# Side-chain changes in an antibody Fv modelled against a Flavobacteriales HTH domain-containing protein

The target, an HTH domain-containing protein from Flavobacteriales: MDIRIIIRIHNLVHIQQTGSPKSLAENLKLSERMVYHYLNYMKLEMNAPIVYNFKKQSYCYTEDAGFCFVRN

The starting Fv, numbered sequentially along each chain: VH: QVQLVQSGAELKKPGSSVKVSCKASGYTIYDNPVNWVKQAPGQGLEWIGRINPALGKIHYNQDFKDKATLTVDKSTNTAYMELSSLRSEDTAVYYCARGKNKIVLDWGQGTLVTVSS VL: DIQMTQSPSTLSASVGDRVTITCKASENIVHQVSWYQQKPGKAPKLLIYGAVSLYTGVPSRFSGSGSGTDFTLTISSLQPDDFATYYCGQQLYHPPTFGQGTKVEVK

A model of the two together, with the target as the first chain:
Amino acid sequence: MDIRIIIRIHNLVHIQQTGSPKSLAENLKLSERMVYHYLNYMKLEMNAPIVYNFKKQSYCYTEDAGFCFVRN
Amino acid sequence: QVQLVQSGAELKKPGSSVKVSCKASGYTIYDNPVNWVKQAPGQGLEWIGRINPALGKIHYNQDFKDKATLTVDKSTNTAYMELSSLRSEDTAVYYCARGKNKIVLDWGQGTLVTVSS
Amino acid sequence: DIQMTQSPSTLSASVGDRVTITCKASENIVHQVSWYQQKPGKAPKLLIYGAVSLYTGVPSRFSGSGSGTDFTLTISSLQPDDFATYYCGQQLYHPPTFGQGTKVEVK
């Protein structure tokens, strides 16, 4: 998993402008299958509350979500 | 080593109620939704509901809204499903399962509830 | 409610066969489908989530594909442990629903 791709997906989901799975794949220069792997990883491993919204034609967060770095 | 261990089989009379327990180990049940699924003898899978105790949300399949009540006890890391007004068509194996972002993951071993006169 | 229709209902296969099971959703669910394996007297086990992703500990001979309404579970080379009933399920729309199951049995 490339963290740069995850960040790009996050930014698009956050502003509700991913497009359809096909459009997102074209934007990221990935296959649709690879986009699904990224979304699945974000949902399961990163606990991201992502759901596809057909009215907006975008993946959206169902609640507040973001990335942060934790100081040690 | 996520594990869900359910209470044992129950033999019940029509009109009574039953409370099935589902004890989690290897994770904190309070932080993950718990799903409940019915499988009648020789039949497929039917989703009953989901409880997300951290968000204070419970979702029921409309077909079970007046049948099932879902709760979680954080102190014992245990989920419960109570079935009321039992009838013969409630005879089934009932499963609990760990959920995460609407993905059903690990399943308990199942609890057979038999309703007979 | 979203109807999940599996094909075939029963299939007979031999060890080493390539097995393909399909699942059709009554509405577009993008890739929000999971596949489960169940053996008699046992709980279902998650195999594939999000149409394509292998769950932890699942052998690589299992794979998933599809998007929209048409989804496929493939077993590249059937093993003795793979004789079981398989279910697809969707959780995009409320309520979550399952297919009726596909029994894979010894030829």

All structures and outcomes described here are computational predictions, and none has been checked by experiment.

## 1. VH Asn101 and Leu105

Our calculations indicate that changing VH asparagine 101 and leucine 105 both to phenylalanine strongly disfavors complex formation. In the starting Fv these CDR-H3 residues have different roles: VH Asn101 hydrogen-bonds to target Asn47 and to the backbone of target Lys43 and Ala48, while VH Leu105 packs against target Leu44. The variant has no reliable pose. A phenyl ring cannot replace the amide's hydrogen bonds, which may explain the loss, although either change could contribute. The starting Fv remains the parent sequence.

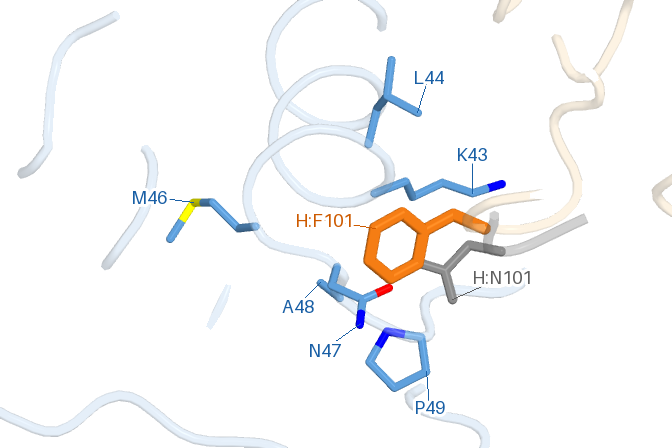
VH asparagine 101 to phenylalanine, laid onto the parent's pose near target Lys43, Asn47 and Ala48, with the old side chain gray, the new one orange and target residues blue. The close-ups each come from a single predicted structure, whose polar contacts are dashed; the text follows the consensus of the predictions, so the two can differ.

## 2. VH Lys100 and VL Leu92

Following the changes of VH lysine 100 to arginine and VL leucine 92 to glutamine, the binder is predicted to bind more tightly. Like the lysine, VH Arg100 packs against target Leu44 and Asn47 and hydrogen-bonds to the backbone of target Leu44. In CDR-L3, the glutamine trades the leucine's packing on target Phe54 for a hydrogen bond to the backbone of target Tyr52.

That bond may account for the gain, but neither change is tested alone. Both enter the parent sequence, despite the loss of hydrogen bonds from VL His31 to target Asn40 and from VL Ser67 to target Tyr36.

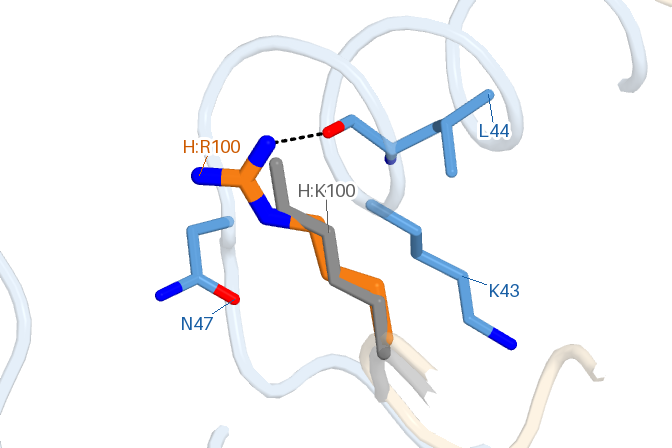
VH lysine 100 to arginine, with target Lys43, Leu44 and Asn47.

## 3. VL Tyr49

Basically, changing VL tyrosine 49 to tryptophan pushes predicted binding downward. Either residue at this framework position packs on target Asn40 and Leu44 and reaches target Asn40 through a backbone hydrogen bond. However, VL Tyr55 loses its own contact with target Leu44, suggesting that the larger indole disturbs the packing around it. The tyrosine stays.

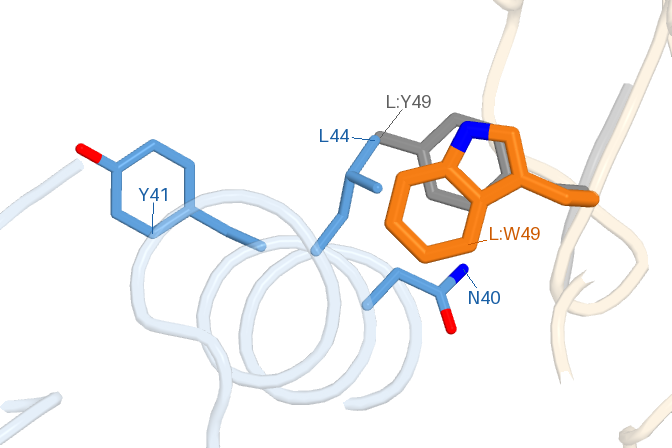
VL tyrosine 49 to tryptophan, with target Asn40, Tyr41 and Leu44.

## 4. VH Asn101

Our calculations indicate that changing VH asparagine 101 to glutamate strongly disfavors association. The asparagine's hydrogen bonds to target Lys43, Asn47 and Ala48 give way to a model with no dependable pose. Glutamate is longer and charged and, like the phenylalanine of step 1, lacks a side-chain hydrogen-bond donor. The site therefore seems to need a compact amide able to pair with the target's backbone, and the asparagine is retained.

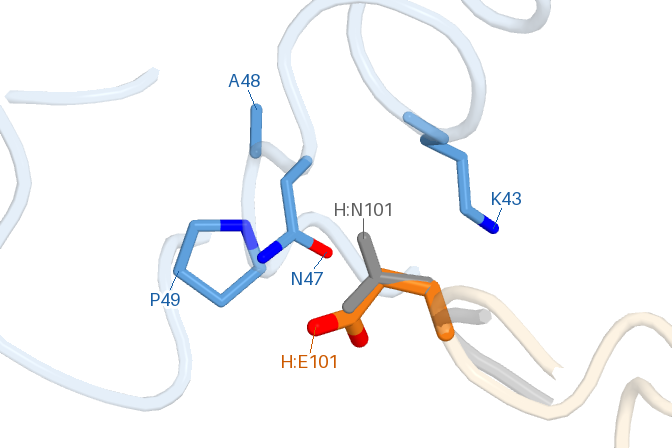
VH asparagine 101 to glutamate, with target Lys43, Asn47, Ala48 and Pro49.

## 5. VL His31 and Ser53

With VL histidine 31 changed to valine and serine 53 to leucine, the binder is expected to bind far less tightly. VL His31, in CDR-L1, packs on target Tyr36 and Leu39 and hydrogen-bonds to target Tyr59. VL Ser53, in CDR-L2, hydrogen-bonds to target His37 and Asn40. Aliphatic side chains can supply none of these hydrogen bonds, a plausible reason why the variant cannot be placed with confidence. Their separate effects are unknown, and neither is kept.

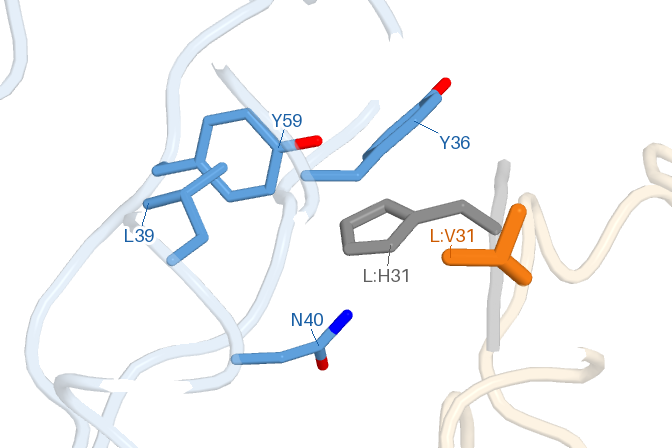
VL histidine 31 to valine, with target Tyr36, Leu39, Asn40 and Tyr59.

## 6. VL Gly50 and Ser53

In essence, changing VL glycine 50 to glutamate and serine 53 to asparagine pushes predicted binding sharply downward. Both original residues hydrogen-bond to Asn40 on the target helix, the glycine through its backbone. The variant's pose is too uncertain to interpret. CDR-L2 may lie too close to the helix to accept larger side chains, even polar ones. The parent sequence stands.

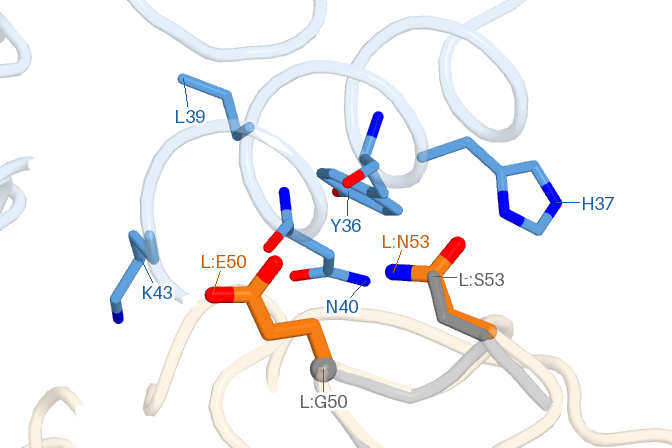
VL glycine 50 to glutamate and serine 53 to asparagine, laid onto the parent's pose near target Tyr36, His37, Asn40 and Lys43.

## 7. VH Leu105 and VL Val52

The calculations suggest that changing VH leucine 105 to methionine and VL valine 52 to lysine strongly disfavors the complex. The leucine rests on target Leu44 and the valine on target Arg33, Tyr36 and His37, whereas the variant finds no convincing pose. Lysine would bring positive charge close to target Arg33, and methionine may fit less snugly than leucine. Either could be responsible, and both are discarded.

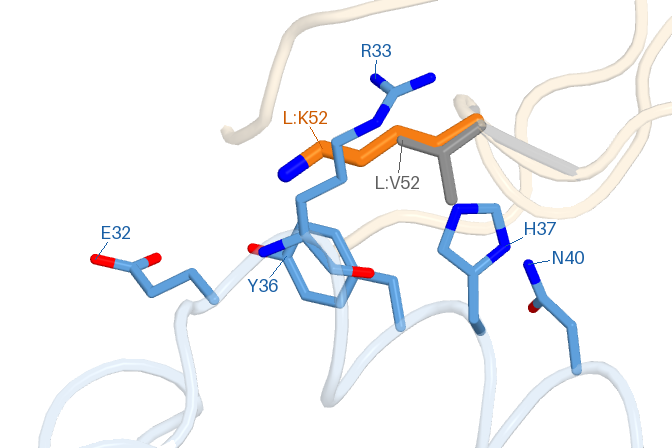
VL valine 52 to lysine, laid onto the parent's pose near target Arg33, Tyr36 and His37.

## 8. VL Asn28

Following the change of VL asparagine 28 to glutamate, the binder is predicted to bind less tightly. The asparagine, in CDR-L1, lies against Phe54 in a target loop, but the glutamate only grazes that ring. A carboxylate probably prefers solvent to an aromatic surface. The change is dropped.

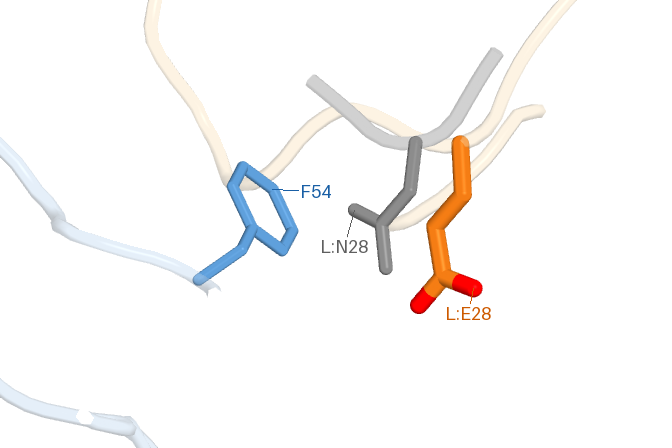
VL asparagine 28 to glutamate, with target Phe54.

## 9. VL Gly50 and Tyr55

Basically, changing VL glycine 50 to lysine and tyrosine 55 to glycine drives predicted binding steeply downward. No trustworthy pose emerges. The lysine adds bulk where the backbone hydrogen-bonds to target Asn40, and the new glycine removes a ring that packs on target Leu44. Crowding and lost packing are both plausible causes, and neither change is carried forward.

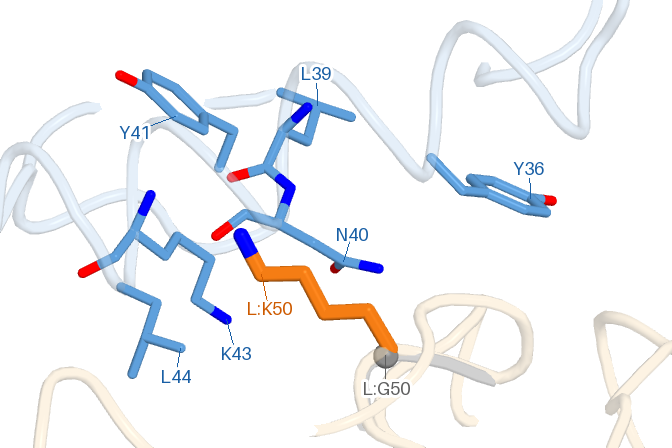
VL glycine 50 to lysine, laid onto the parent's pose near target Tyr36, Asn40, Lys43 and Leu44.

## 10. VH Ile103 and Leu105

Our calculations indicate that changing VH isoleucine 103 to threonine and leucine 105 to valine disfavors complex formation. The threonine packs on target Leu44, which the isoleucine scarcely reaches, while the shorter valine gives up most of the leucine's contact with it. VH Arg100 gains a hydrogen bond to the backbone of target Glu45, and VH Asn101 gains packing on target Asn47. These additions may not make up for poorer hydrophobic cover of target Leu44. The parent sequence is unchanged.

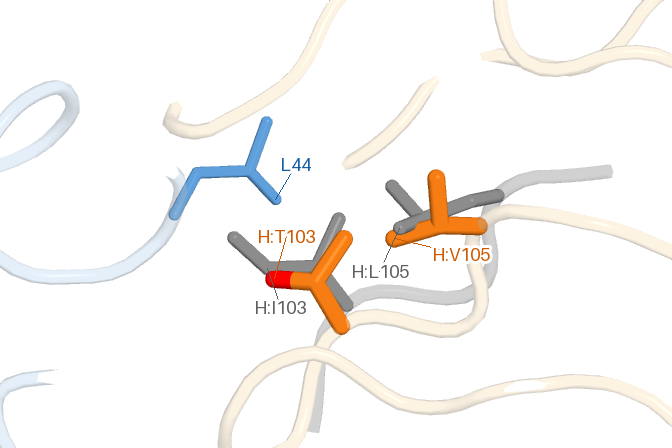
VH isoleucine 103 to threonine and leucine 105 to valine, with target Leu44.

## 11. VL Gln32

Following the change of VL glutamine 32 to aspartate, the binder is expected to bind more tightly. The glutamine, in CDR-L1, hydrogen-bonds to target Lys43, and the aspartate forms a salt bridge with the same residue. The gain probably comes from pairing opposite charges, an opportunity the glutamate of step 8 lacks beside an aromatic ring. VL Asp32 joins the parent sequence.

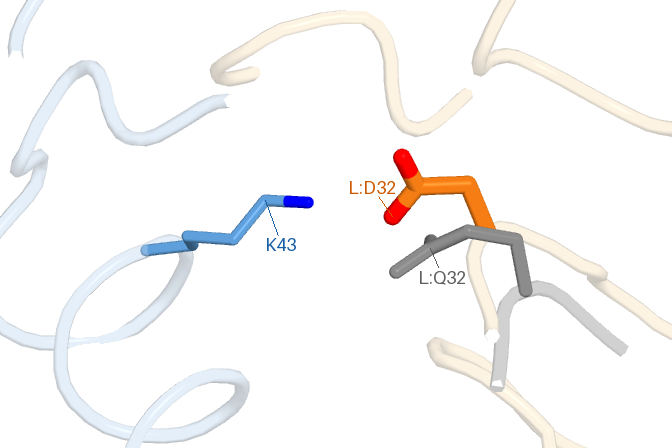
VL glutamine 32 to aspartate, with target Lys43.

## 12. VH Leu55

Essentially, changing VH leucine 55 to tyrosine leaves predicted binding about where it is. The leucine, in CDR-H2, packs on Asp64 and Ala65 in a target loop, while the tyrosine keeps only the contact with target Ala65. This patch appears to tolerate some variation in shape. With no clear benefit from the change, the leucine stays.

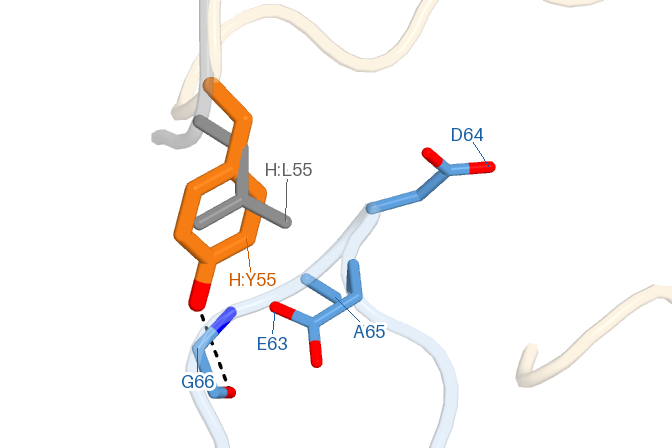
VH leucine 55 to tyrosine, with target Glu63, Asp64 and Ala65.

## 13. VH Leu55 and VL Gly50

Our calculations indicate that changing VH leucine 55 to isoleucine and VL glycine 50 to lysine strongly disfavors binding. The leucine touches target Asp64 and Ala65 and the glycine hydrogen-bonds to target Asn40, but the variant has no well-defined pose. The lysine is the likelier cause, since VH position 55 tolerates tyrosine and steps 6 and 9 also lose their poses when VL Gly50 is replaced. An effect of the isoleucine cannot be excluded, and neither change is adopted.

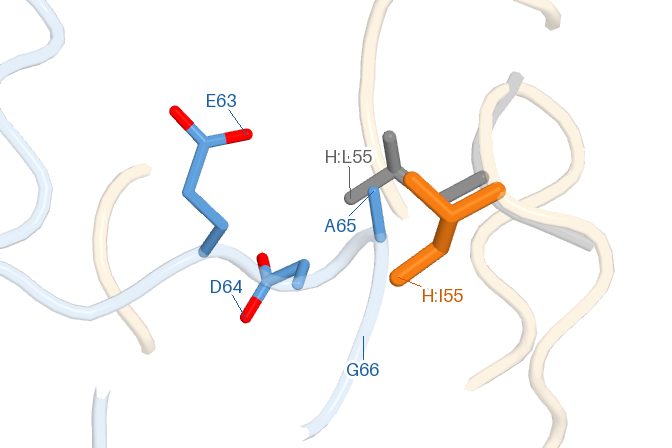
VH leucine 55 to isoleucine, laid onto the parent's pose near target Glu63, Asp64 and Ala65.

## 14. VL Tyr49 and Tyr93

With VL tyrosines 49 and 93 both changed to phenylalanine, the binder is predicted to bind more tightly. VL Phe49 preserves the packing on target Asn40 and Leu44 and the backbone hydrogen bond to target Asn40. VL Phe93, in CDR-L3, still packs on target Phe54. The contacts thus do not explain the gain. Neither tyrosine hydroxyl bonds to the target, so removing them may lower the cost of burying the rings. The changes enter the parent sequence as a pair.

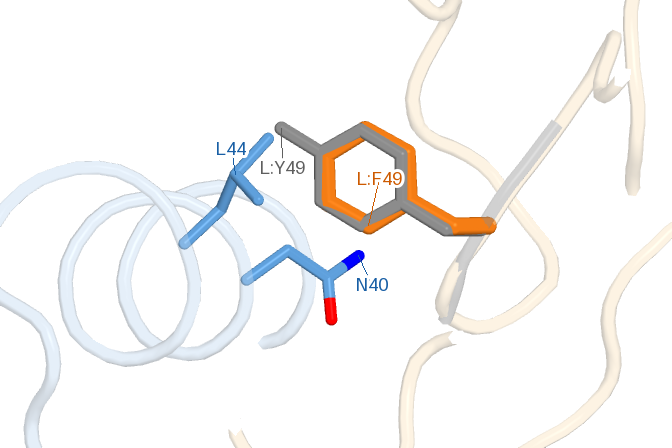
VL tyrosine 49 to phenylalanine, with target Asn40 and Leu44.

## 15. VL Ile29

Basically, changing VL isoleucine 29 to valine moves predicted binding little either way. Neither side chain makes lasting contact with the target, so the shorter one presumably leaves the binding surface of CDR-L1 much the same. The isoleucine is retained.

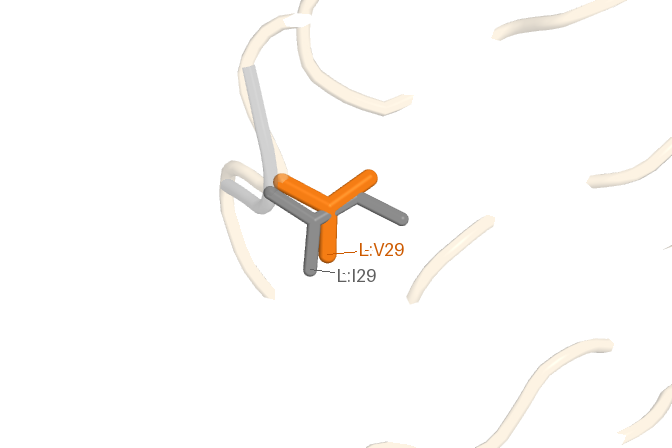
VL isoleucine 29 to valine, with no target residue near enough to be drawn.

## The resulting Fv and the target's preferences

The best design overall comes from step 14: VH: QVQLVQSGAELKKPGSSVKVSCKASGYTIYDNPVNWVKQAPGQGLEWIGRINPALGKIHYNQDFKDKATLTVDKSTNTAYMELSSLRSEDTAVYYCARGRNKIVLDWGQGTLVTVSS VL: DIQMTQSPSTLSASVGDRVTITCKASENIVHDVSWYQQKPGKAPKLLIFGAVSLYTGVPSRFSGSGSGTDFTLTISSLQPDDFATYYCGQQQFHPPTFGQGTKVEVK

It carries VH Arg100 and VL Asp32, Phe49, Gln92 and Phe93. Its interface is modelled with confidence, and it is predicted to bind far better than the starting Fv.

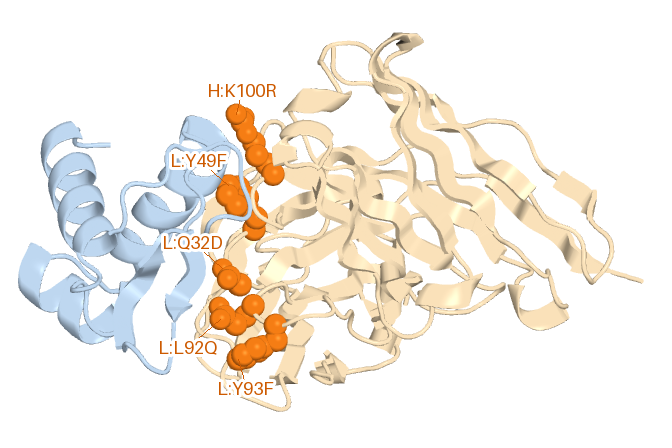
The whole final complex, with the target pale blue, the binder pale orange and side chains that differ from the start as orange spheres.

The predictions favor a binder that fits closely along the target helix from Arg33 to Leu44. Target Arg33, Tyr36 and His37 take a compact hydrophobic residue, VL Val52, while target Asn40 is met by the small hydrogen-bonding residues VL Gly50 and Ser53. VL His31 combines packing on target Tyr36 with a hydrogen bond to target Tyr59. Target Leu44 is covered by the hydrophobic side chains of VH Leu105 and VL Phe49 and Tyr55. The clearest evidence, from single changes, favors an acidic residue at VL position 32 opposite target Lys43, and a short amide at VH position 101 to engage the backbone around target Asn47.

Target Phe54 suits uncharged partners such as VL Asn28, Val30 and Phe93. VH Arg100 against target Leu44 and VL Gln92 at the backbone of target Tyr52 are favored as a pair, whereas VH position 55 and VL position 29 appear more permissive.

The models argue against glutamate at VH position 101 or VL position 28, and against tryptophan at VL position 49. They also discourage enlarging VL Gly50, Val52 or Ser53, replacing VL His31 or VH Leu105, and removing the ring of VL Tyr55, although that evidence comes only from paired changes.